# A helical minibinder against an antibiotic biosynthesis monooxygenase

The target is an antibiotic biosynthesis monooxygenase from Bacteroidota, or possibly one domain of it.

Target sequence: MILRLVKMHFRAEETADFLIYFETIKAQIEKMPGIISLKLYQDEKDPNVLFTHSTWLNQSSLDNYRQSETFGKIWPNTKELFASEPMAWSLKLK

Starting binder sequence: FTPEEIEQFEKEYAIAFEKTRKLLKDLEAGKLGEVPKSELDAYLKLMKEIRAKRRRIEAYLESLQ

Co-folded model of the target and the binder:
């Protein structure tokens, strides 16, 4: 099982756009083969910092998503809203 | 860009911002799923166009410095 965390820092005027956008795409990601869960978190101190928390059966399922047409549309639309470069981790349960 | 074009853009931006506020209220109330997908898609397309035009106007204004 793989946990994927993505930390995103949005320009203040663009955070609302992402919150609304995520609701339009959440179901599409949740239908991807091998996904277990998908959640969005907002930092308690900085409302423009958000984290996606997704869990996947294995690394292959995550890799297939990241190479999919779905990801290919979602990620560019998300990137244009960033104030700074994102950070991401793929973690194994120990 | 002319002053008239910039003023017109500011009016367009204010209208778009009000739609953003409305959609955020629906999101916070758990009602965004009740908004038709086509309306959300149209909103997101509009905001992409608004952001692109704002960046062009900002770059123009900076070039006058």
């Amino acid at each position: 099982m793989i946990l994927r965390l993505v930390k995103m820092h949005f320009r203040a005027e663009e955070t609302a756009d992402f919150l609304i956008y995520f609701e339009t795409i959440k179901a599409q990601i949740e239908k991807m083969p091998g996904i277990i869960s998908l959640k969005l978190y907002q930092d308690e101190k900085d409302p423009n910092v958000l984290f996606t928390h997704s869990t996947w059966l294995n690394q292959s399922s995550l890799d297939n998503y990241r190479q999919s047409e779905t990801f290919g549309k979602i990620w560019p639309n998300t990137k244009e809203l960033f104030a700074s470069e994102p950070m991401a981790w793929s973690l194994k349960l120990k | 860009f002319t002053p008239e074009e910039i003023e017109q853009f500011e009016k367009e931006y204010a209208i778009a911002f009000e739609k953003t506020r409305k959609l955020l209220k629906d999101l916070e109330a758990g009602k965004l799923g009740e908004v038709p997908k086509s309306e959300l898609d149209a909103y997101l397309k509009l905001m992409k166009e608004i952001r692109a035009k704002r960046r062009r106007i900002e770059a123009y204004l900076e070039s006058l410095q």

All structures and binding outcomes described here are computed, not measured.

The 65-residue binder rests two helices against a largely helical face of the target. Binder Leu23, Leu24 and Leu27 on helix 1, Leu32 in the loop, and Leu40, Tyr43 and Leu44 on helix 2 gather around the target stretch from Ala16 to Thr24. Farther along helix 2, binder Met47, Arg51, Arg54 and Arg55 face the acidic target residues Glu13, Glu14, Asp17 and Glu80. Each round mutates the working design, the best one so far.

## 1. Leu44 to Phe

Binder Leu44, on helix 2, lies against target Tyr21 and Thr24. When Phe is modeled in its place, the complex is greatly stabilized. The ring keeps both contacts and also reaches target Ile20, probably burying more nonpolar surface. Phe44 enters the working design.

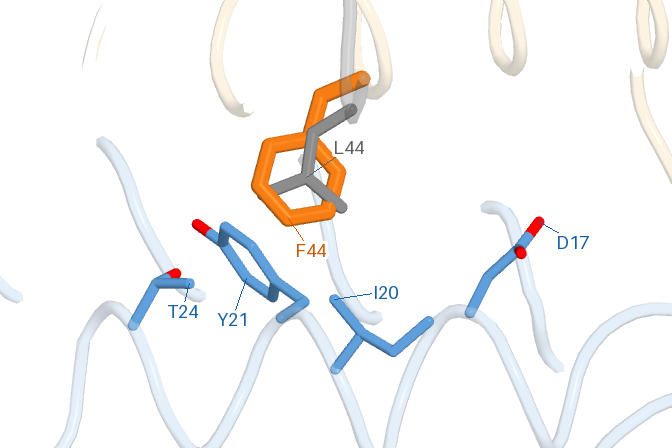
Leu44 to Phe beside target Ile20, Tyr21 and Thr24, with the old side chain gray, the new one orange and target residues blue. These views use one predicted model apiece and draw its polar contacts as dashes; a bond that most other predictions lack is treated as absent in the text.

## 2. Arg55 to Asp

Binder Arg55, on helix 2, hydrogen-bonds to the backbone of target Glu80, close to the like charge of target Arg11. Carrying Asp here, the binder is predicted to bind far worse. Asp55 finds no lasting partner, and binder Tyr43 and Met47 lose packing. A short, negative side chain seems ill suited to this mostly acidic region. Arg55 stays.

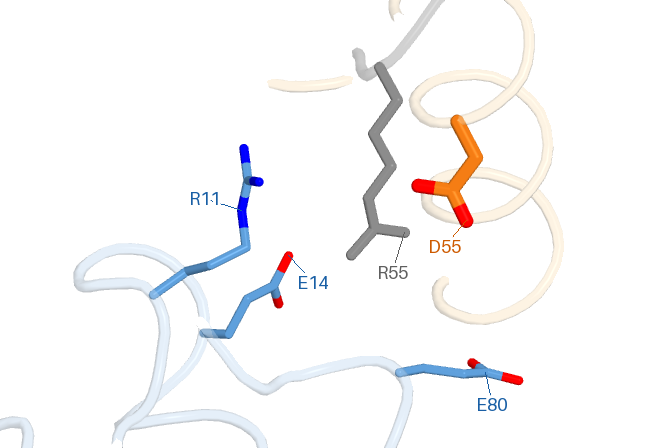
Arg55 to Asp, with target Arg11, Glu14 and Glu80.

## 3. Glu7 to Ala, Tyr13 to Asp, Leu24 to Met, Asp41 to Glu

Of these binder residues, Leu24 packs against target Ala16 and Ile20, Tyr13 grazes target Glu13, and Glu7 and Asp41 make no steady contact. With all four altered, the predicted grip loosens greatly, and no reliable pose emerges. Disturbed packing at position 24 is plausible, but the mutations cannot be judged separately. None is kept.

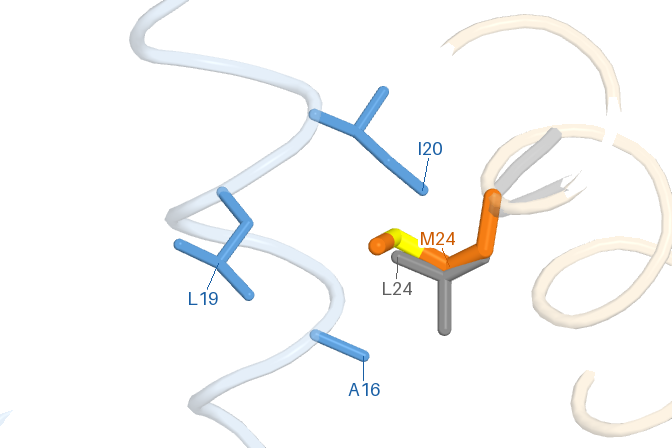
Leu24 to Met, with target Ala16, Leu19 and Ile20.

## 4. Leu40 to Gln

Binder Leu40, early in helix 2, rests on target Thr24. Introducing Gln sharply lowers predicted affinity and leaves the binder's placement uncertain. The polar amide probably cannot replace leucine's greasy contact with threonine, so Leu40 remains.

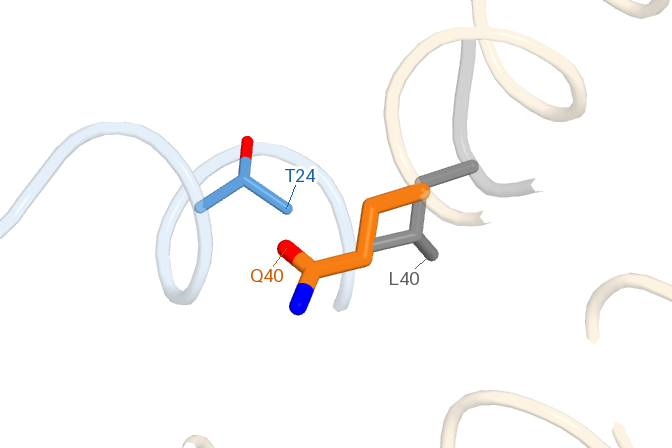
Leu40 to Gln, with target Thr24.

## 5. Met47 to Lys

Binder Met47, midway along helix 2, leans on target Asp17. The binder with Lys here is predicted to outbind the working design. Lysine preserves the packing and adds a salt bridge to Asp17, while binder Tyr43 shifts its packing from target Ile20 to Asp17. Pairing the carboxylate with a positive charge likely explains the gain, and Lys47 is carried forward.

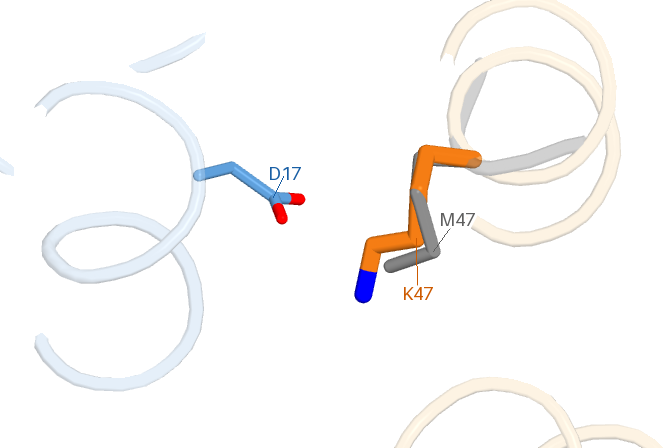
Met47 to Lys, with target Asp17.

## 6. Lys37 to Glu

Binder Lys37, on helix 2, has no regular partner on the target. When Glu is modeled there, the complex is destabilized. Glu37 has no partner either, so contacts do not explain the loss, though long-range repulsion from the acidic site is possible. Lys37 is retained.

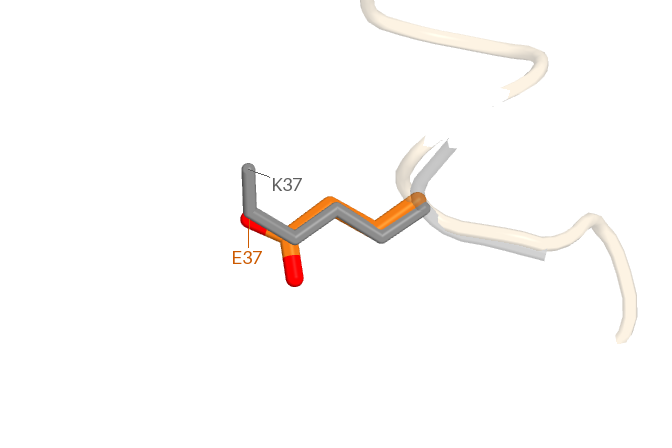
Lys37 to Glu, with no target residue close enough to draw.

## 7. Ile15 to Val

Binder Ile15, on helix 1, makes no steady contact with the target. Carrying Val, the binder is predicted to bind much like the working design. Valine also stays clear of the target, and the missing carbon appears to matter little. Ile15 stays.

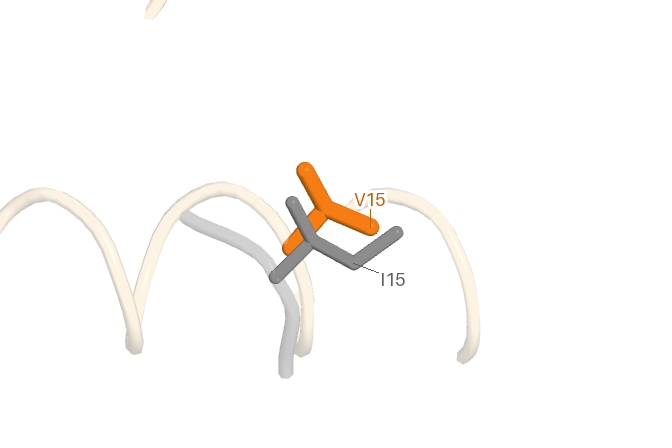
Ile15 to Val, with no target residue in range.

## 8. Leu23 to Phe, Leu32 to Lys, Leu40 to Phe, Arg54 to Asp

Binder Leu23 touches target Ile20, Leu32 touches Ile20 and Glu23, and Leu40 touches Thr24, while binder Arg54 forms a salt bridge with target Glu13. Altering all four greatly weakens the predicted grip, leaving no dependable pose. Crowding by the rings, charge in a nonpolar cluster and repulsion from Glu13 could each contribute. The set is discarded.

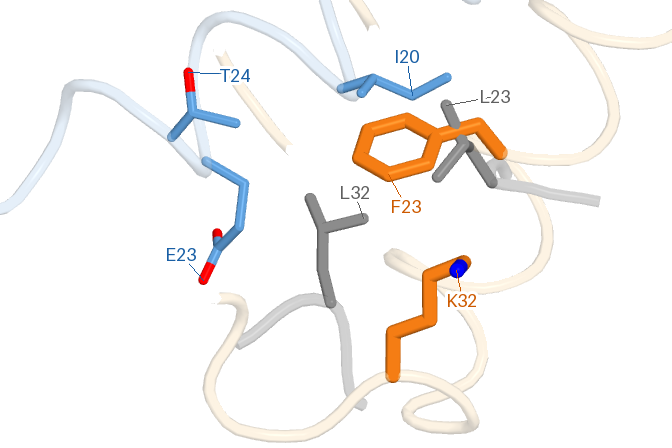
Leu32 to Lys and Leu23 to Phe, with target Ile20, Glu23 and Thr24.

## 9. Arg54 to Pro

Binder Arg54 both packs against target Glu13 and pairs with its charge. Introducing Pro lowers predicted affinity steeply, and the binder cannot be placed with confidence. Proline removes the charge and, lacking a backbone amide hydrogen, may also distort helix 2. Arg54 is kept.

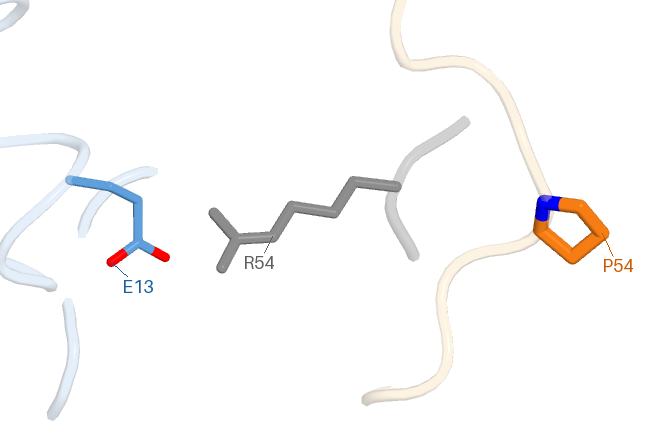
Arg54 to Pro, with target Glu13.

## 10. Leu27 to Ile, Leu32 to Tyr, Phe44 to Met, Lys47 to Arg

Binder Leu27 contacts target Leu19 and Glu23, Leu32 contacts Ile20 and Glu23, Phe44 spans Ile20, Tyr21 and Thr24, and Lys47 pairs with Asp17. The binder with all four mutations falls far short of the working design in predicted binding.

The pose shifts. Binder Ile27 and Tyr32 come away from the target, Met44 misses target Ile20, and binder Lys48 loses its links to target Asn77 and Glu80. Binder Arg47 keeps the salt bridge and adds contacts with target Tyr21 and Asn77, but these apparently cannot offset the losses. The working design is unchanged.

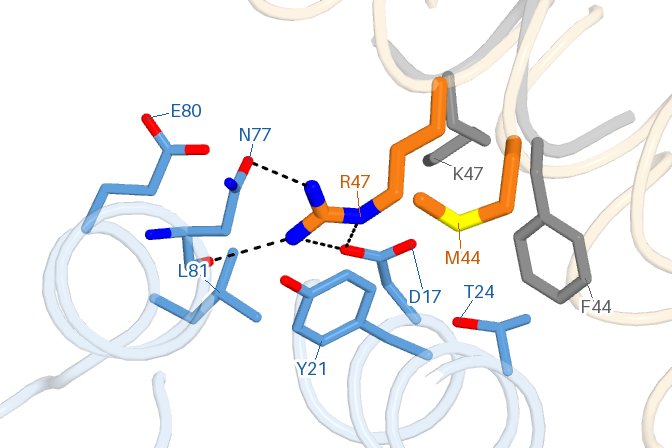
Lys47 to Arg and Phe44 to Met, with target Asp17, Tyr21, Thr24 and Asn77.

## 11. Tyr13 to Asp, Glu39 to Thr, Tyr43 to Phe, Tyr60 to Phe

Binder Tyr43 packs against and hydrogen-bonds to target Asp17, Tyr13 brushes target Glu13, and Glu39 and Tyr60 have no steady partners. When the four mutations are modeled together, the complex is stabilized.

Binder Phe43, lacking the hydroxyl, packs against target Ile20 instead, and the other three new residues make no lasting contact. Binder Glu58 gains a salt bridge to target Arg11, though it also nears the like charge of target Glu13. Better nonpolar packing may help, but no single mutation can be credited. All four are carried forward.

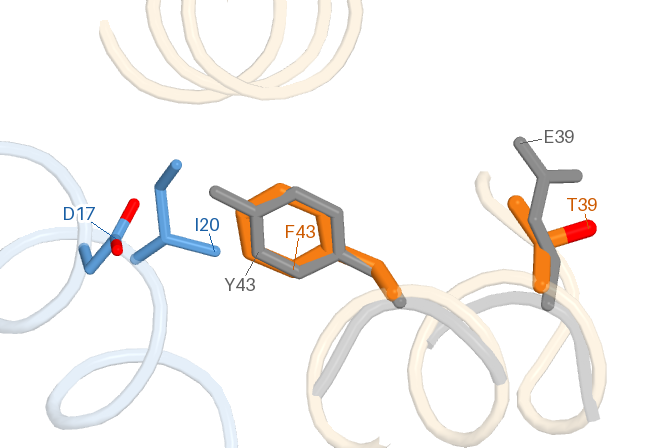
Tyr43 to Phe and Glu39 to Thr, with target Asp17 and Ile20.

## 12. Leu32 to Gln

From the binder's loop, Leu32 covers target Ile20 and Glu23. Carrying Gln, the binder is expected to bind far worse. Gln32 only skims Glu23, and binder Leu27 and Thr20 lose their respective contacts with target Leu19 and Asp17. The leucine probably seals the nonpolar cluster and steadies its neighbors, and it stays.

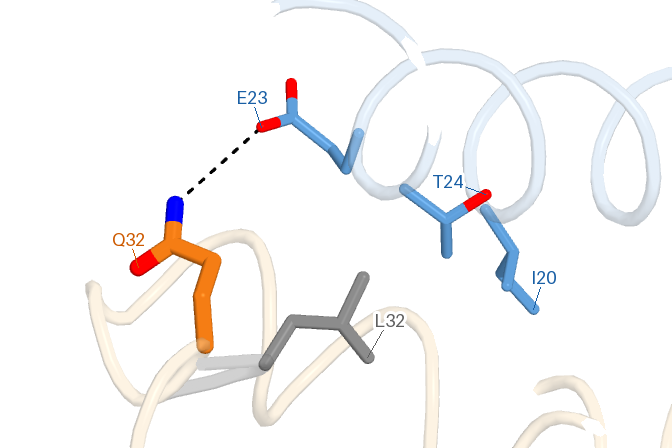
Leu32 to Gln, with target Ile20, Glu23 and Thr24.

## 13. Phe43 to Met

Binder Phe43 sits against target Ile20. Altering it to Met loosens the predicted grip. Methionine still reaches Ile20, but binder Arg55 and Glu58 lose their respective bonds to target Glu80 and Arg11. A rigid ring may seat helix 2 better than a flexible chain does. Phe43 is retained.

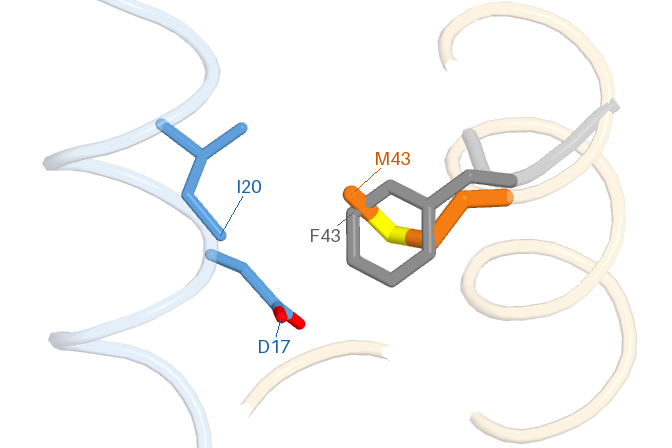
Phe43 to Met, with target Asp17 and Ile20.

## 14. Ala29 to Glu

Binder Ala29, late in helix 1, has no steady target contact. Introducing Glu leaves predicted affinity about the same. The glutamate finds no partner and presumably faces solvent, showing that added negative charge is not always costly. Ala29 remains.

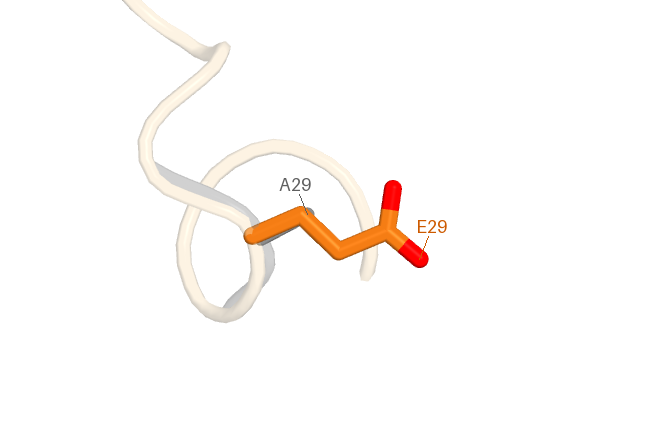
Ala29 to Glu, with no target residue near enough to show.

## 15. Phe44 to Ser

Binder Phe44 lies across target Ile20, Tyr21 and Thr24. The binder with Ser here is predicted to underperform the working design by a wide margin, with no credible pose. Small, polar serine likely leaves this patch uncovered, in keeping with the advantage of Phe over Leu. Phe44 stays.

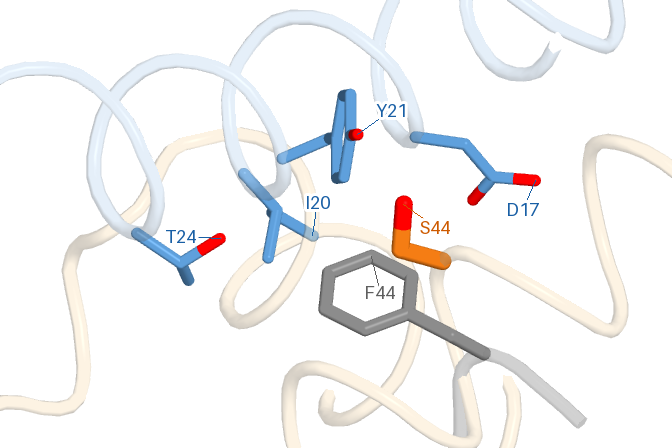
Phe44 to Ser, with target Ile20, Tyr21 and Thr24.

## 16. Arg51 to Ile

Binder Arg51, on helix 2, forms salt bridges with target Glu14, Asp17 and Glu80 and packs against Glu14, Glu80 and Leu81. When Ile is modeled in its place, the complex is strongly destabilized. Isoleucine still touches both glutamates but makes no salt bridges and misses Leu81. Packing without charge appears insufficient, and Arg51 is kept.

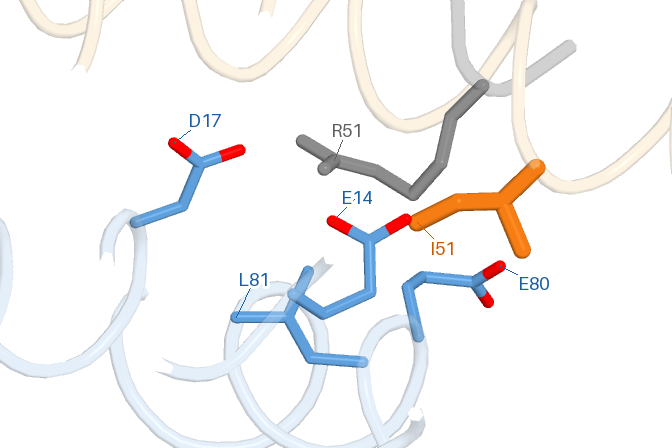
Arg51 to Ile, with target Glu14, Asp17, Glu80 and Leu81.

## 17. Arg51 to His

The same binder arginine, bridging target Glu14, Asp17 and Glu80, is changed to His. Carrying this mutation, the binder is predicted to bind far worse. His51 touches both glutamates and hydrogen-bonds to target Arg11 and the Glu80 backbone, but forms no salt bridges, and binder Lys48 loses its own to Glu80. Shorter and mostly neutral, histidine probably cannot balance the clustered acids. The mutation is dropped.

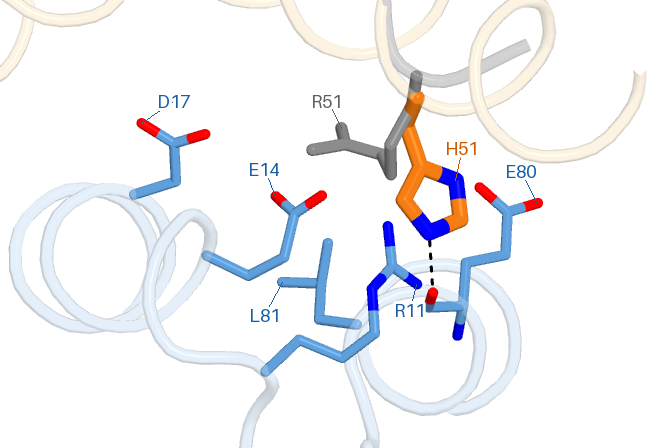
Arg51 to His, with target Arg11, Glu14, Asp17 and Glu80.

## 18. Leu23 to Met, Leu24 to Arg, Phe43 to Arg, Lys47 to Met

Binder Leu23, Leu24 and Phe43 converge on target Ile20, with Leu24 also touching Ala16, while binder Lys47 pairs with target Asp17. Altering all four greatly loosens the predicted grip, and no trustworthy pose results. The set puts charges into the nonpolar cluster and reverses the gain of round 5, though each mutation's share is unknown. None is adopted.

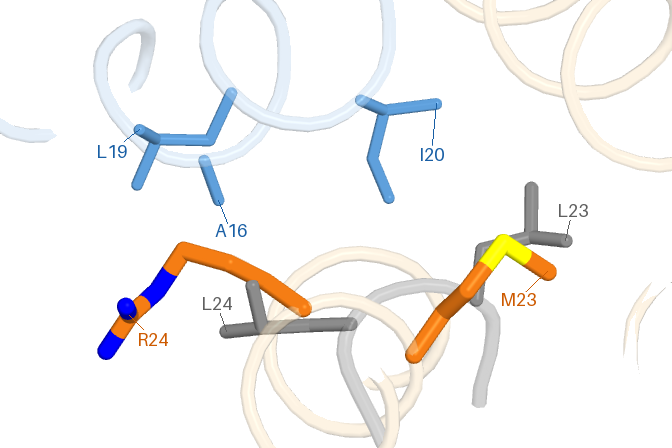
Leu24 to Arg and Leu23 to Met, with target Ala16, Leu19 and Ile20.

## 19. Arg51 to Asn

Binder Arg51, set among target Glu14, Asp17, Glu80 and Leu81, is replaced by Asn. Introducing this mutation greatly lowers predicted affinity and leaves the pose unresolved. Like Ile and His, asparagine lacks arginine's reach and dependable positive charge, the likely common cause. Arg51 stays.

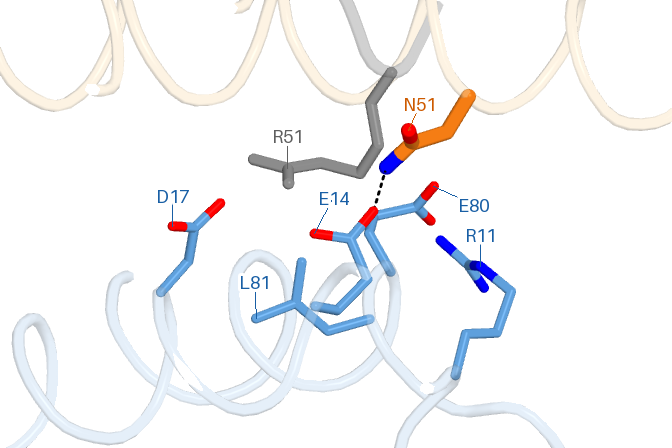
Arg51 to Asn, with target Glu14, Asp17, Glu80 and Leu81.

## The final design

The best design overall comes from round 11. It differs from the start by Tyr13 to Asp, Glu39 to Thr, Tyr43 to Phe, Leu44 to Phe, Met47 to Lys and Tyr60 to Phe. It is predicted to bind far better than the starting binder, through a confidently modeled interface.

Final binder sequence: FTPEEIEQFEKEDAIAFEKTRKLLKDLEAGKLGEVPKSTLDAFFKLKKEIRAKRRRIEAFLESLQ

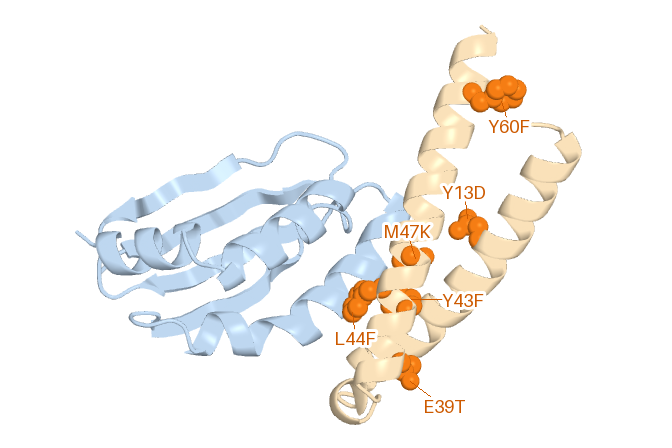
The whole final complex, with the target pale blue, the binder pale orange and side chains that differ from the start as orange spheres.

## What this target wants

The predictions favor a close nonpolar cover over target Ile20 and its neighbors Ala16, Leu19, Tyr21 and Thr24. The binder supplies it with leucines at 23, 24, 27, 32 and 40 and phenylalanines at 43 and 44. Single mutations support positions 32, 40, 43 and 44, whereas the other leucines are changed only in groups.

Over the acidic patch, the predictions favor long, positive side chains. Binder Lys47 pairs with target Asp17, and Arg51, which none of three substitutes can replace, bridges Glu14, Asp17 and Glu80. Binder Lys48, Arg54 and Arg55 extend this network, and Glu58 meets target Arg11 at its edge.

The changes to avoid, by these predictions, are polar residues at binder positions 32, 40 and 44, loss of charge at 51, proline at 54 and an acid at 55. Away from the interface, Val15 and Glu29 appear tolerated, but the cost of Glu37 shows that a residue can matter without touching the target.